# Minibinder substitutions against a Vibrio integrase DNA-binding domain-containing protein

The target was an integrase DNA-binding domain-containing protein from Vibrio.

Target sequence: MAITQKEIVGLKPKSSAYYVWDDDRTKGSGRLGVKVFTSGNKGFVFRYYRQSKRLFIQLGRFPALSLVDARKEAHKLGLMLKQGLDPEGSPQLA

Starting minibinder: MSEREFRALIAEGKATLRRVIRSGSMGDLRAALRSSDRLEDARDEARRSGSVRSPRLHRRALRLIRRAVEIQRRALAA

Co-folded model of the target and the binder:
Amino acid sequence: MAITQKEIVGLKPKSSAYYVWDDDRTKGSGRLGVKVFTSGNKGFVFRYYRQSKRLFIQLGRFPALSLVDARKEAHKLGLMLKQGLDPEGSPQLA
Amino acid sequence: MSEREFRALIAEGKATLRRVIRSGSMGDLRAALRSSDRLEDARDEARRSGSVRSPRLHRRALRLIRRAVEIQRRALAA
């Protein structure tokens, strides 16, 4: 089920930070997620794998970055991964 | 996390904020947001373990995080 803005607003802080992953991956590689800090603050991350390592890119804080814009950015990064490019701009490209 | 390591993350947060304020670049904004996330994670760990108990250090960390978020908000509104 894809994440909605209502669901993001309703996510409650826990004793440690946690992630909720978006299941709506219609294009590209990697996955959009929402990180919920113990403060209750929330941010968007993009999770991907490279050379068997799990990596995260911080896209921006909710609600300053909207869910719609976070999805656009995640799609761009996912397409870069599909092309063999490093989303962090590493010189080691495909 | 030790108090020394926590203070180093605060220093990094200050540096990334100074950089984005001067440049206004999106690359510097992303670095400041990354530093803010690391600092918030460090706060969580320090509170959970009791390793850094200074209220002043925690307040300083929170101020840096708020500033990074506000810079992003202004950048997106422009």

All structures and changes in binding described here were predicted computationally, not measured.

## The middle of helix 2

The first step changed the binder's Ser36 to Ala, Asp37 to Arg and Ile65 to Glu. In terms of predicted binding, this was a major setback relative to the starting design, and no reliable complex emerged. Asp37, in helix 2, had lain against the target's Phe37 and Gln58 and formed a salt bridge with its Arg61, which the other two residues only grazed. An arginine there probably replaced attraction with repulsion.

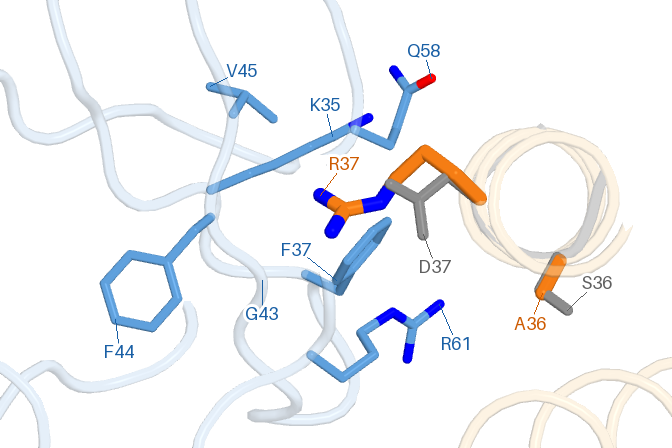
Asp37 to Arg and Ser36 to Ala, overlaid on the earlier pose near target Phe37, Gln58 and Arg61, with old side chains gray, new ones orange and target residues blue. Throughout, dashed lines are the polar contacts of just the one model drawn; only those that persist from model to model count as bonds in the text.

The variant with Asp37 to Ser and Glu40 to Arg was expected to lose much of its affinity, and its placement was uncertain. The binder's Glu40 had rested on target Phe37, hydrogen-bonded to Ser39 and Asn41, and paired with Arg61. The step thus removed both carboxylates serving Arg61 and put a like charge beside it.

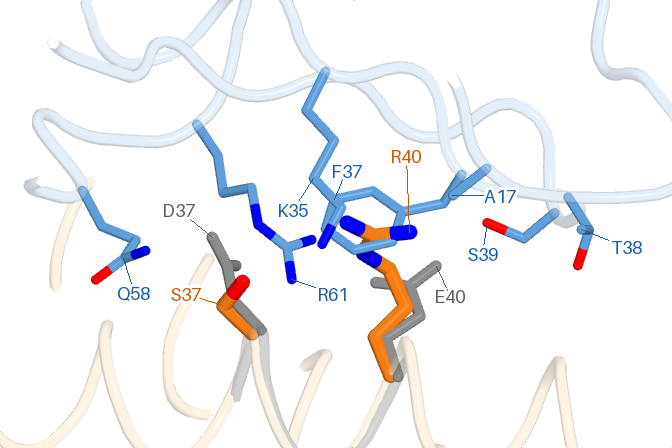
Glu40 to Arg and Asp37 to Ser, overlaid on the earlier pose near target Phe37, Ser39 and Arg61.

Changing Ser36 to Leu and Gln72 to Arg gave far poorer predicted binding, again without a dependable pose. Gln72, in helix 3, had hydrogen-bonded to the backbone of target Arg61. Either a bulkier residue 36 or a positive residue 72 may have been awkward so near that arginine.

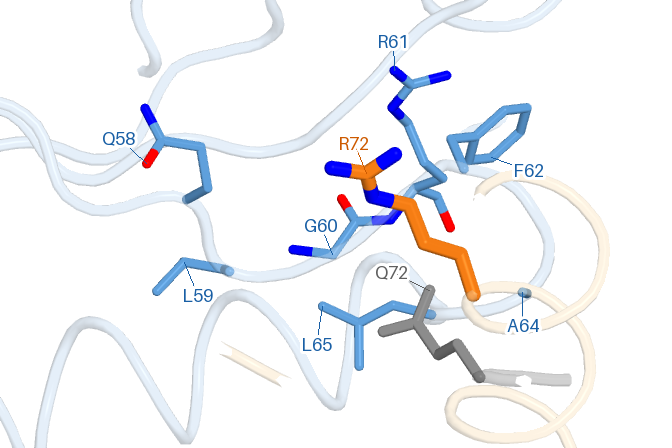
Gln72 to Arg, overlaid on the earlier pose near target Arg61, Ala64 and Leu65.

## Binder positions 36 and 41

Against the target, the variant with Ser36 to Thr and Asp41 to His was predicted to perform better than the starting design, and it became the current lead. Asp41 had formed a salt bridge with target Lys35, whereas the histidine lay against Lys35, Phe37 and Gln58. Thr36 hydrogen-bonded to Arg61 through its own backbone.

The pose also shifted. The binder's Asp44 took over the bridge to Lys35, and its Leu33 and Asp37 settled against Arg61, although Asp37 left Phe37. Binder Arg30 and Arg34 lost their bridges to target Glu73 and Glu88. The broader surface of the histidine ring plausibly helped, but neither substitution was tested alone.

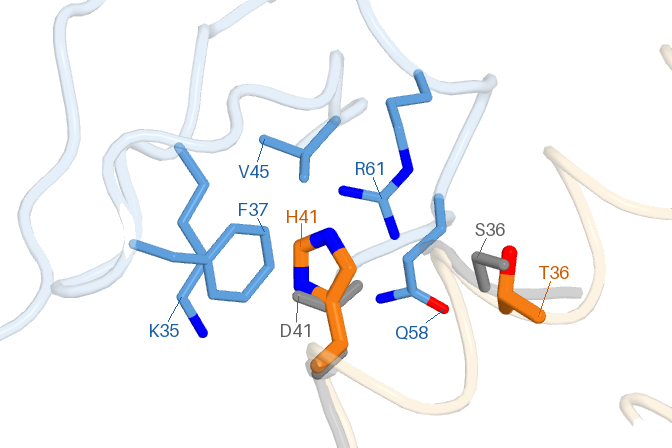
Asp41 to His and Ser36 to Thr, with the old binder overlaid on the new pose, near target Lys35, Phe37, Gln58 and Arg61.

In terms of modelled binding, Thr36 to Arg, His41 to Leu and Glu70 to Arg together fell far behind the current lead, leaving no trustworthy pose. Arg36 would have brought positive charge to target Arg61, and Leu41 lacked the polar ring that had lain between Lys35 and Gln58. Glu70, in helix 3, had made no lasting target contact.

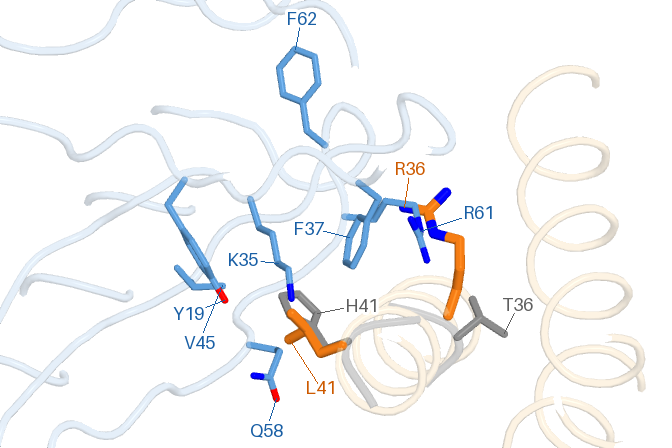
His41 to Leu and Thr36 to Arg, overlaid on the earlier pose near target Lys35, Phe37, Gln58 and Arg61.

## Helices 2 and 3 beside the target's 61–64 segment

With Asp37 to Thr, Val69 to Ala and Leu76 to Ile, affinity was predicted to drop sharply, and the complex could not be placed with confidence. Threonine gave up the salt bridge to target Arg61 while offering little nonpolar surface in exchange. In helix 3, Val69 had touched Arg61 and Leu76 had touched Pro63, so shortening one and reshaping the other may have loosened that side too.

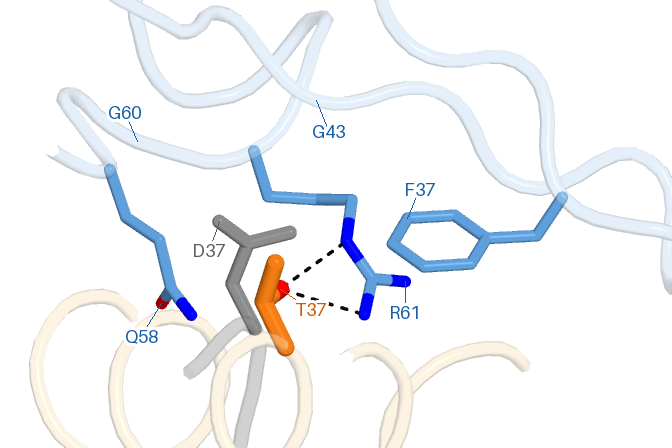
Asp37 to Thr near target Phe37, Gln58, Gly60 and Arg61.

The Thr36 to Trp and Gln72 to Phe variant showed much poorer computed binding and no settled position. In the current lead, Gln72 lay against target Pro63 and Ala64 and hydrogen-bonded to the Ala64 backbone. Phenylalanine could not make that bond, and tryptophan may have crowded Arg61.

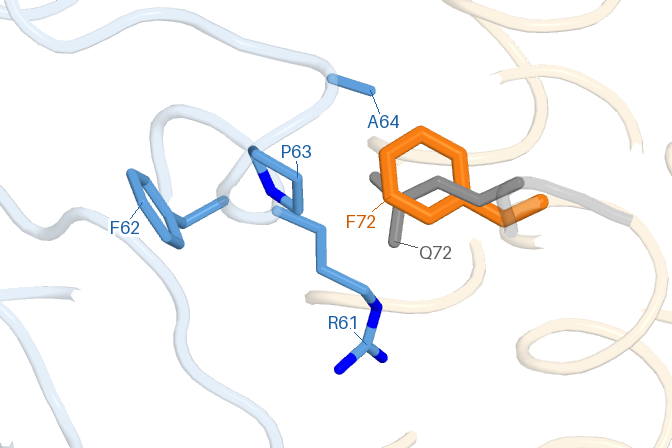
Gln72 to Phe, overlaid on the earlier pose near target Arg61, Pro63 and Ala64.

A variant combining Glu40 to Trp, Val69 to Leu and Gln72 to Tyr performed far worse than the current lead in the predictions, which left its pose unresolved. All three side chains grew, suggesting crowding. Tryptophan also lacked the carboxylate with which Glu40 had linked target Ser39, Asn41 and Arg61.

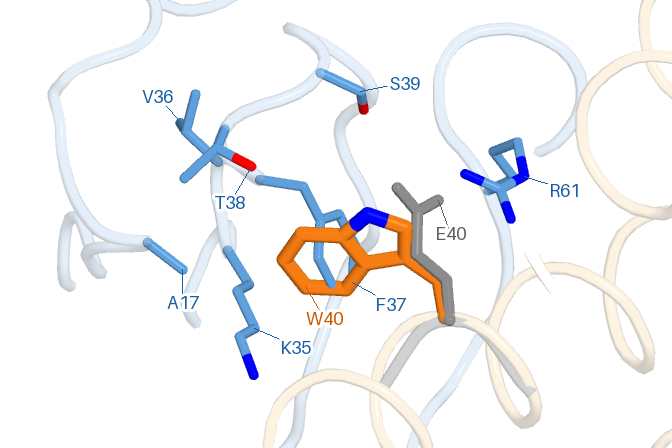
Glu40 to Trp, overlaid on the earlier pose near target Phe37, Ser39 and Arg61.

## Helix 2 across the target's strands

In terms of predicted binding, Leu33 to Ser, Asp37 to Leu and Arg38 to Gln made a large improvement, and the variant became the current lead. Asp37 had engaged only target Arg61, but Leu37 spread across Phe37, Gly43, Gln58, Gly60 and Arg61. Because glycines have no side chain, they can leave a shallow hollow in a sheet, and filling it with leucine may have outweighed the lost salt bridge.

Ser33 kept contact with Arg61 and added a hydrogen bond to its backbone, while Gln38 rested on target Gln58, which Arg38 had only brushed. Elsewhere on the binder, Thr36 gained a further hydrogen bond to Arg61, and His41 stopped leaning on Lys35 and Phe37. The gain could not be assigned to one substitution.

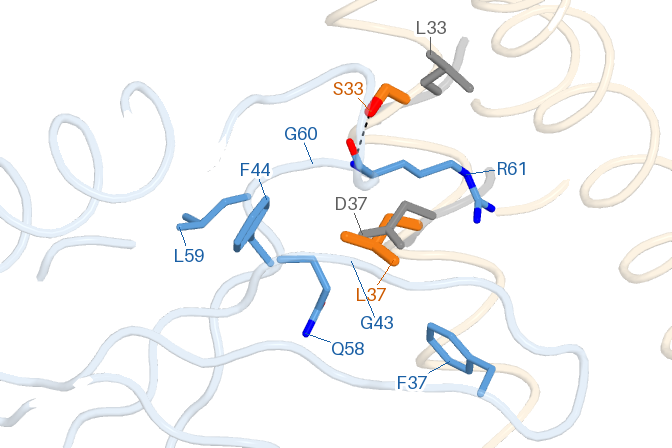
Asp37 to Leu and Leu33 to Ser near target Phe37, Gly43, Gln58, Gly60 and Arg61.

The variant with Gln38 to Phe, Glu40 to His and Asp44 to Thr was expected to lose considerable affinity and had no credible pose. It removed the acids paired with target Arg61 and Lys35, both of which had also touched Phe37, and put a bulky ring beside Gln58. Losing those charge pairs was a likely cause.

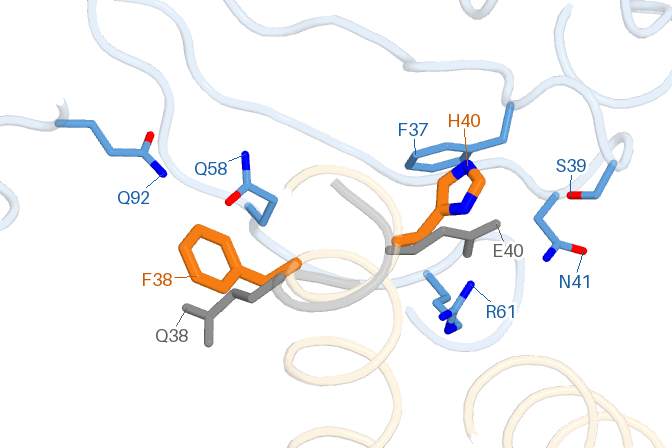
Glu40 to His and Gln38 to Phe, overlaid on the earlier pose near target Phe37, Asn41, Gln58 and Arg61.

Substituting Leu37 to Lys, Ala68 to Arg and Leu76 to Phe gave far poorer modelled binding, with no reliable arrangement. Lysine put a charge where leucine had covered the target's Phe37 and glycines, and both it and Arg68, in helix 3, would have neighbored Arg61. Whether target Pro63 could accommodate the larger Phe76 remained open.

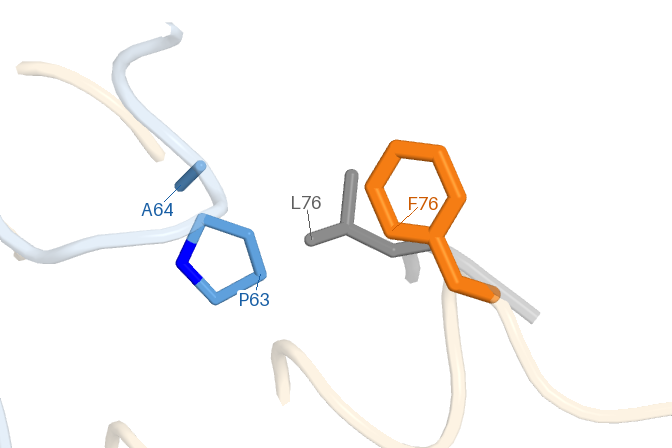
Leu76 to Phe, overlaid on the earlier pose near target Pro63 and Ala64.

Against the target, the Ser33 to Glu and Arg34 to Met variant was predicted to perform far worse than the current lead, though it kept a pose. Glu33 only skimmed target Arg61 and Ala64, losing the serine's bond to the Arg61 backbone. Met34 lay on Gln58, where Arg34 had made glancing contact. The binder's His41 returned to Lys35 and Phe37, but Thr36 lost its added bond to Arg61, Leu37 left Gly43, and Asp44 left Phe37. An acid near Arg61 was apparently not enough, and position 33 seemed to need a short hydrogen-bonding group.

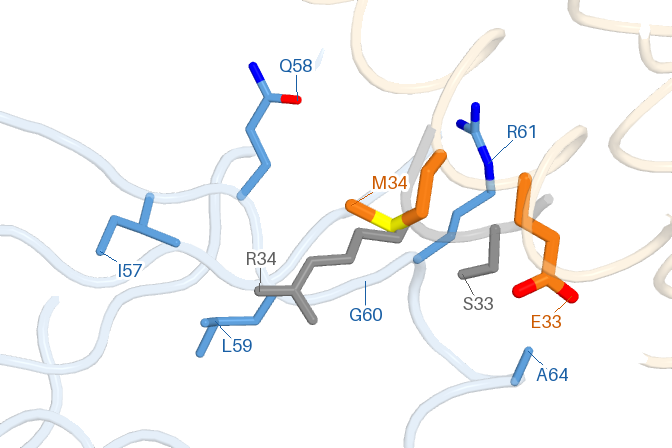
Ser33 to Glu and Arg34 to Met near target Gln58, Gly60, Arg61 and Ala64.

In terms of computed binding, Arg34 to Asp with Glu40 to Gln was a large step backward, and the pose became uncertain. Glutamine resembles glutamate in size and can still hydrogen-bond, but it cannot form a salt bridge with target Arg61. This hinted that charge mattered at position 40, although the charge reversal at 34 may have contributed.

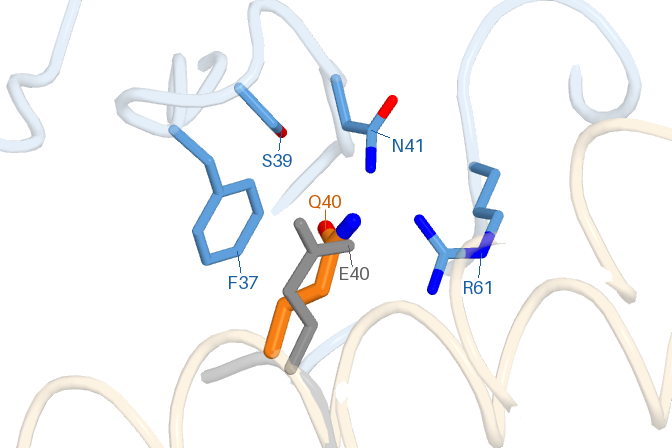
Glu40 to Gln, overlaid on the earlier pose near target Phe37, Ser39, Asn41 and Arg61.

## The binder residues around target Arg61

The variant with Val20 to Leu and Thr36 to Asp was predicted to gain affinity, and it became the current lead. Asp36 kept the backbone hydrogen bond to target Arg61 and turned the threonine's other hydrogen bond into a salt bridge. The binder's Glu40 now lay against Arg61 rather than Asn41, Leu37 drew away from Arg61, and Gln72 lost its bond to Ala64. Residue 20, in helix 1, had no persistent target contact before or after, so the new charge pair was the likelier cause.

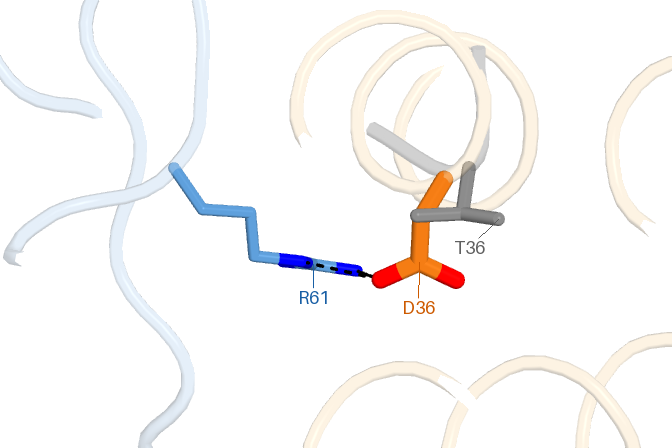
Thr36 to Asp beside target Arg61.

The combination of Arg34 to Ser, Ile65 to Met and Gln72 to Tyr showed much poorer predicted binding. In the current lead, Arg34 had regained its salt bridge with target Glu88, which serine could not replace. Met65 stayed marginal, like the isoleucine. Tyr72 moved onto Arg61, while the binder's Val69 lost that contact and Ser33 lost its bond to the Arg61 backbone. The ring may have disturbed its neighbors' fit.

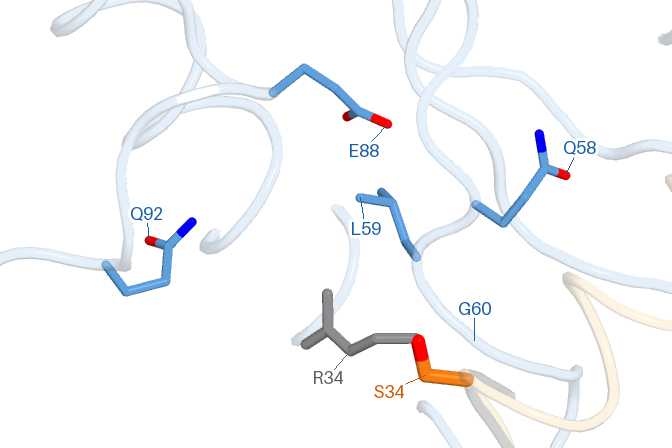
Arg34 to Ser near target Gln58, Gly60 and Glu88.

With Leu37 to Ile and Glu40 to Tyr, the binder was predicted to perform far worse than the current lead and could not be confidently positioned. Tyrosine removed a salt bridge to target Arg61 and added bulk beside Ser39 and Asn41. Isoleucine, which branches closer to the backbone, may also have fitted the Gly43–Gly60 surface less well, but the effects were not separated.

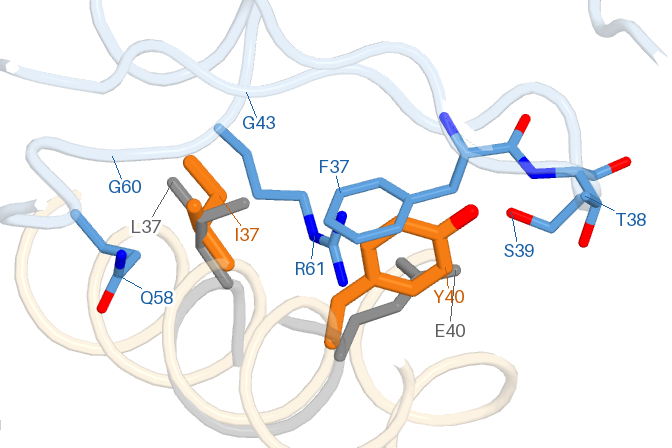
Glu40 to Tyr and Leu37 to Ile, overlaid on the earlier pose near target Phe37, Ser39, Gly43 and Arg61.

## The interface as a whole

The best design carried Val20 to Leu, Leu33 to Ser, Ser36 to Asp, Asp37 to Leu, Arg38 to Gln and Asp41 to His. Its predicted binding was far better than that of the starting design, and its interface was modelled with confidence.

Final sequence: MSEREFRALIAEGKATLRRLIRSGSMGDLRAASRSDLQLEHARDEARRSGSVRSPRLHRRALRLIRRAVEIQRRALAA

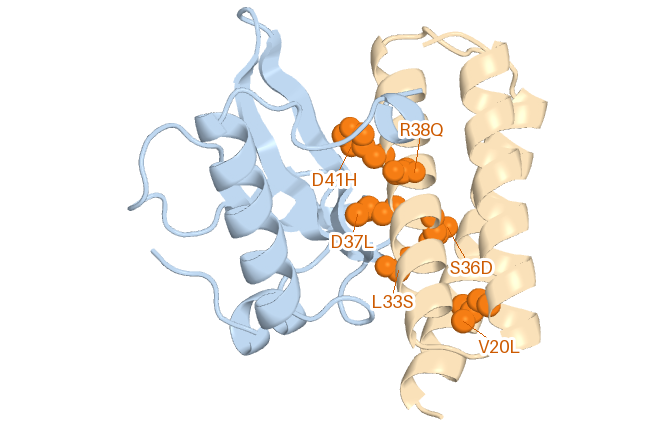
The final complex, with the target pale blue, the binder pale orange and side chains that differ from the start shown as orange spheres.

The predictions favored a binder whose helix 2 surrounded target Arg61, with a small hydrogen-bonding serine at 33 for its backbone and acids at 36 and 40 for its charge. Glu40 also bonded to target Ser39 and Asn41. Between those acids, a leucine at 37 was favored to cover the target's Phe37, Gly43, Gln58 and Gly60.

At the edges, the binder's Gln38 and His41 met Gln58, while His41, Asp44 and Glu45 engaged Lys35. Basic residues found partners away from Arg61, with binder Arg30 reaching Asp69 and Arg34 reaching Glu88. Nonpolar Leu29, Val69 and Leu76 rested on the target's Ala64, Arg61 and Pro63, respectively.

The predictions disfavored variants that added positive charge near Arg61, placed large side chains at 36 or 72, lengthened Ser33, or replaced Glu40 or Arg34. Since every step combined substitutions, these preferences remained inferences about individual positions.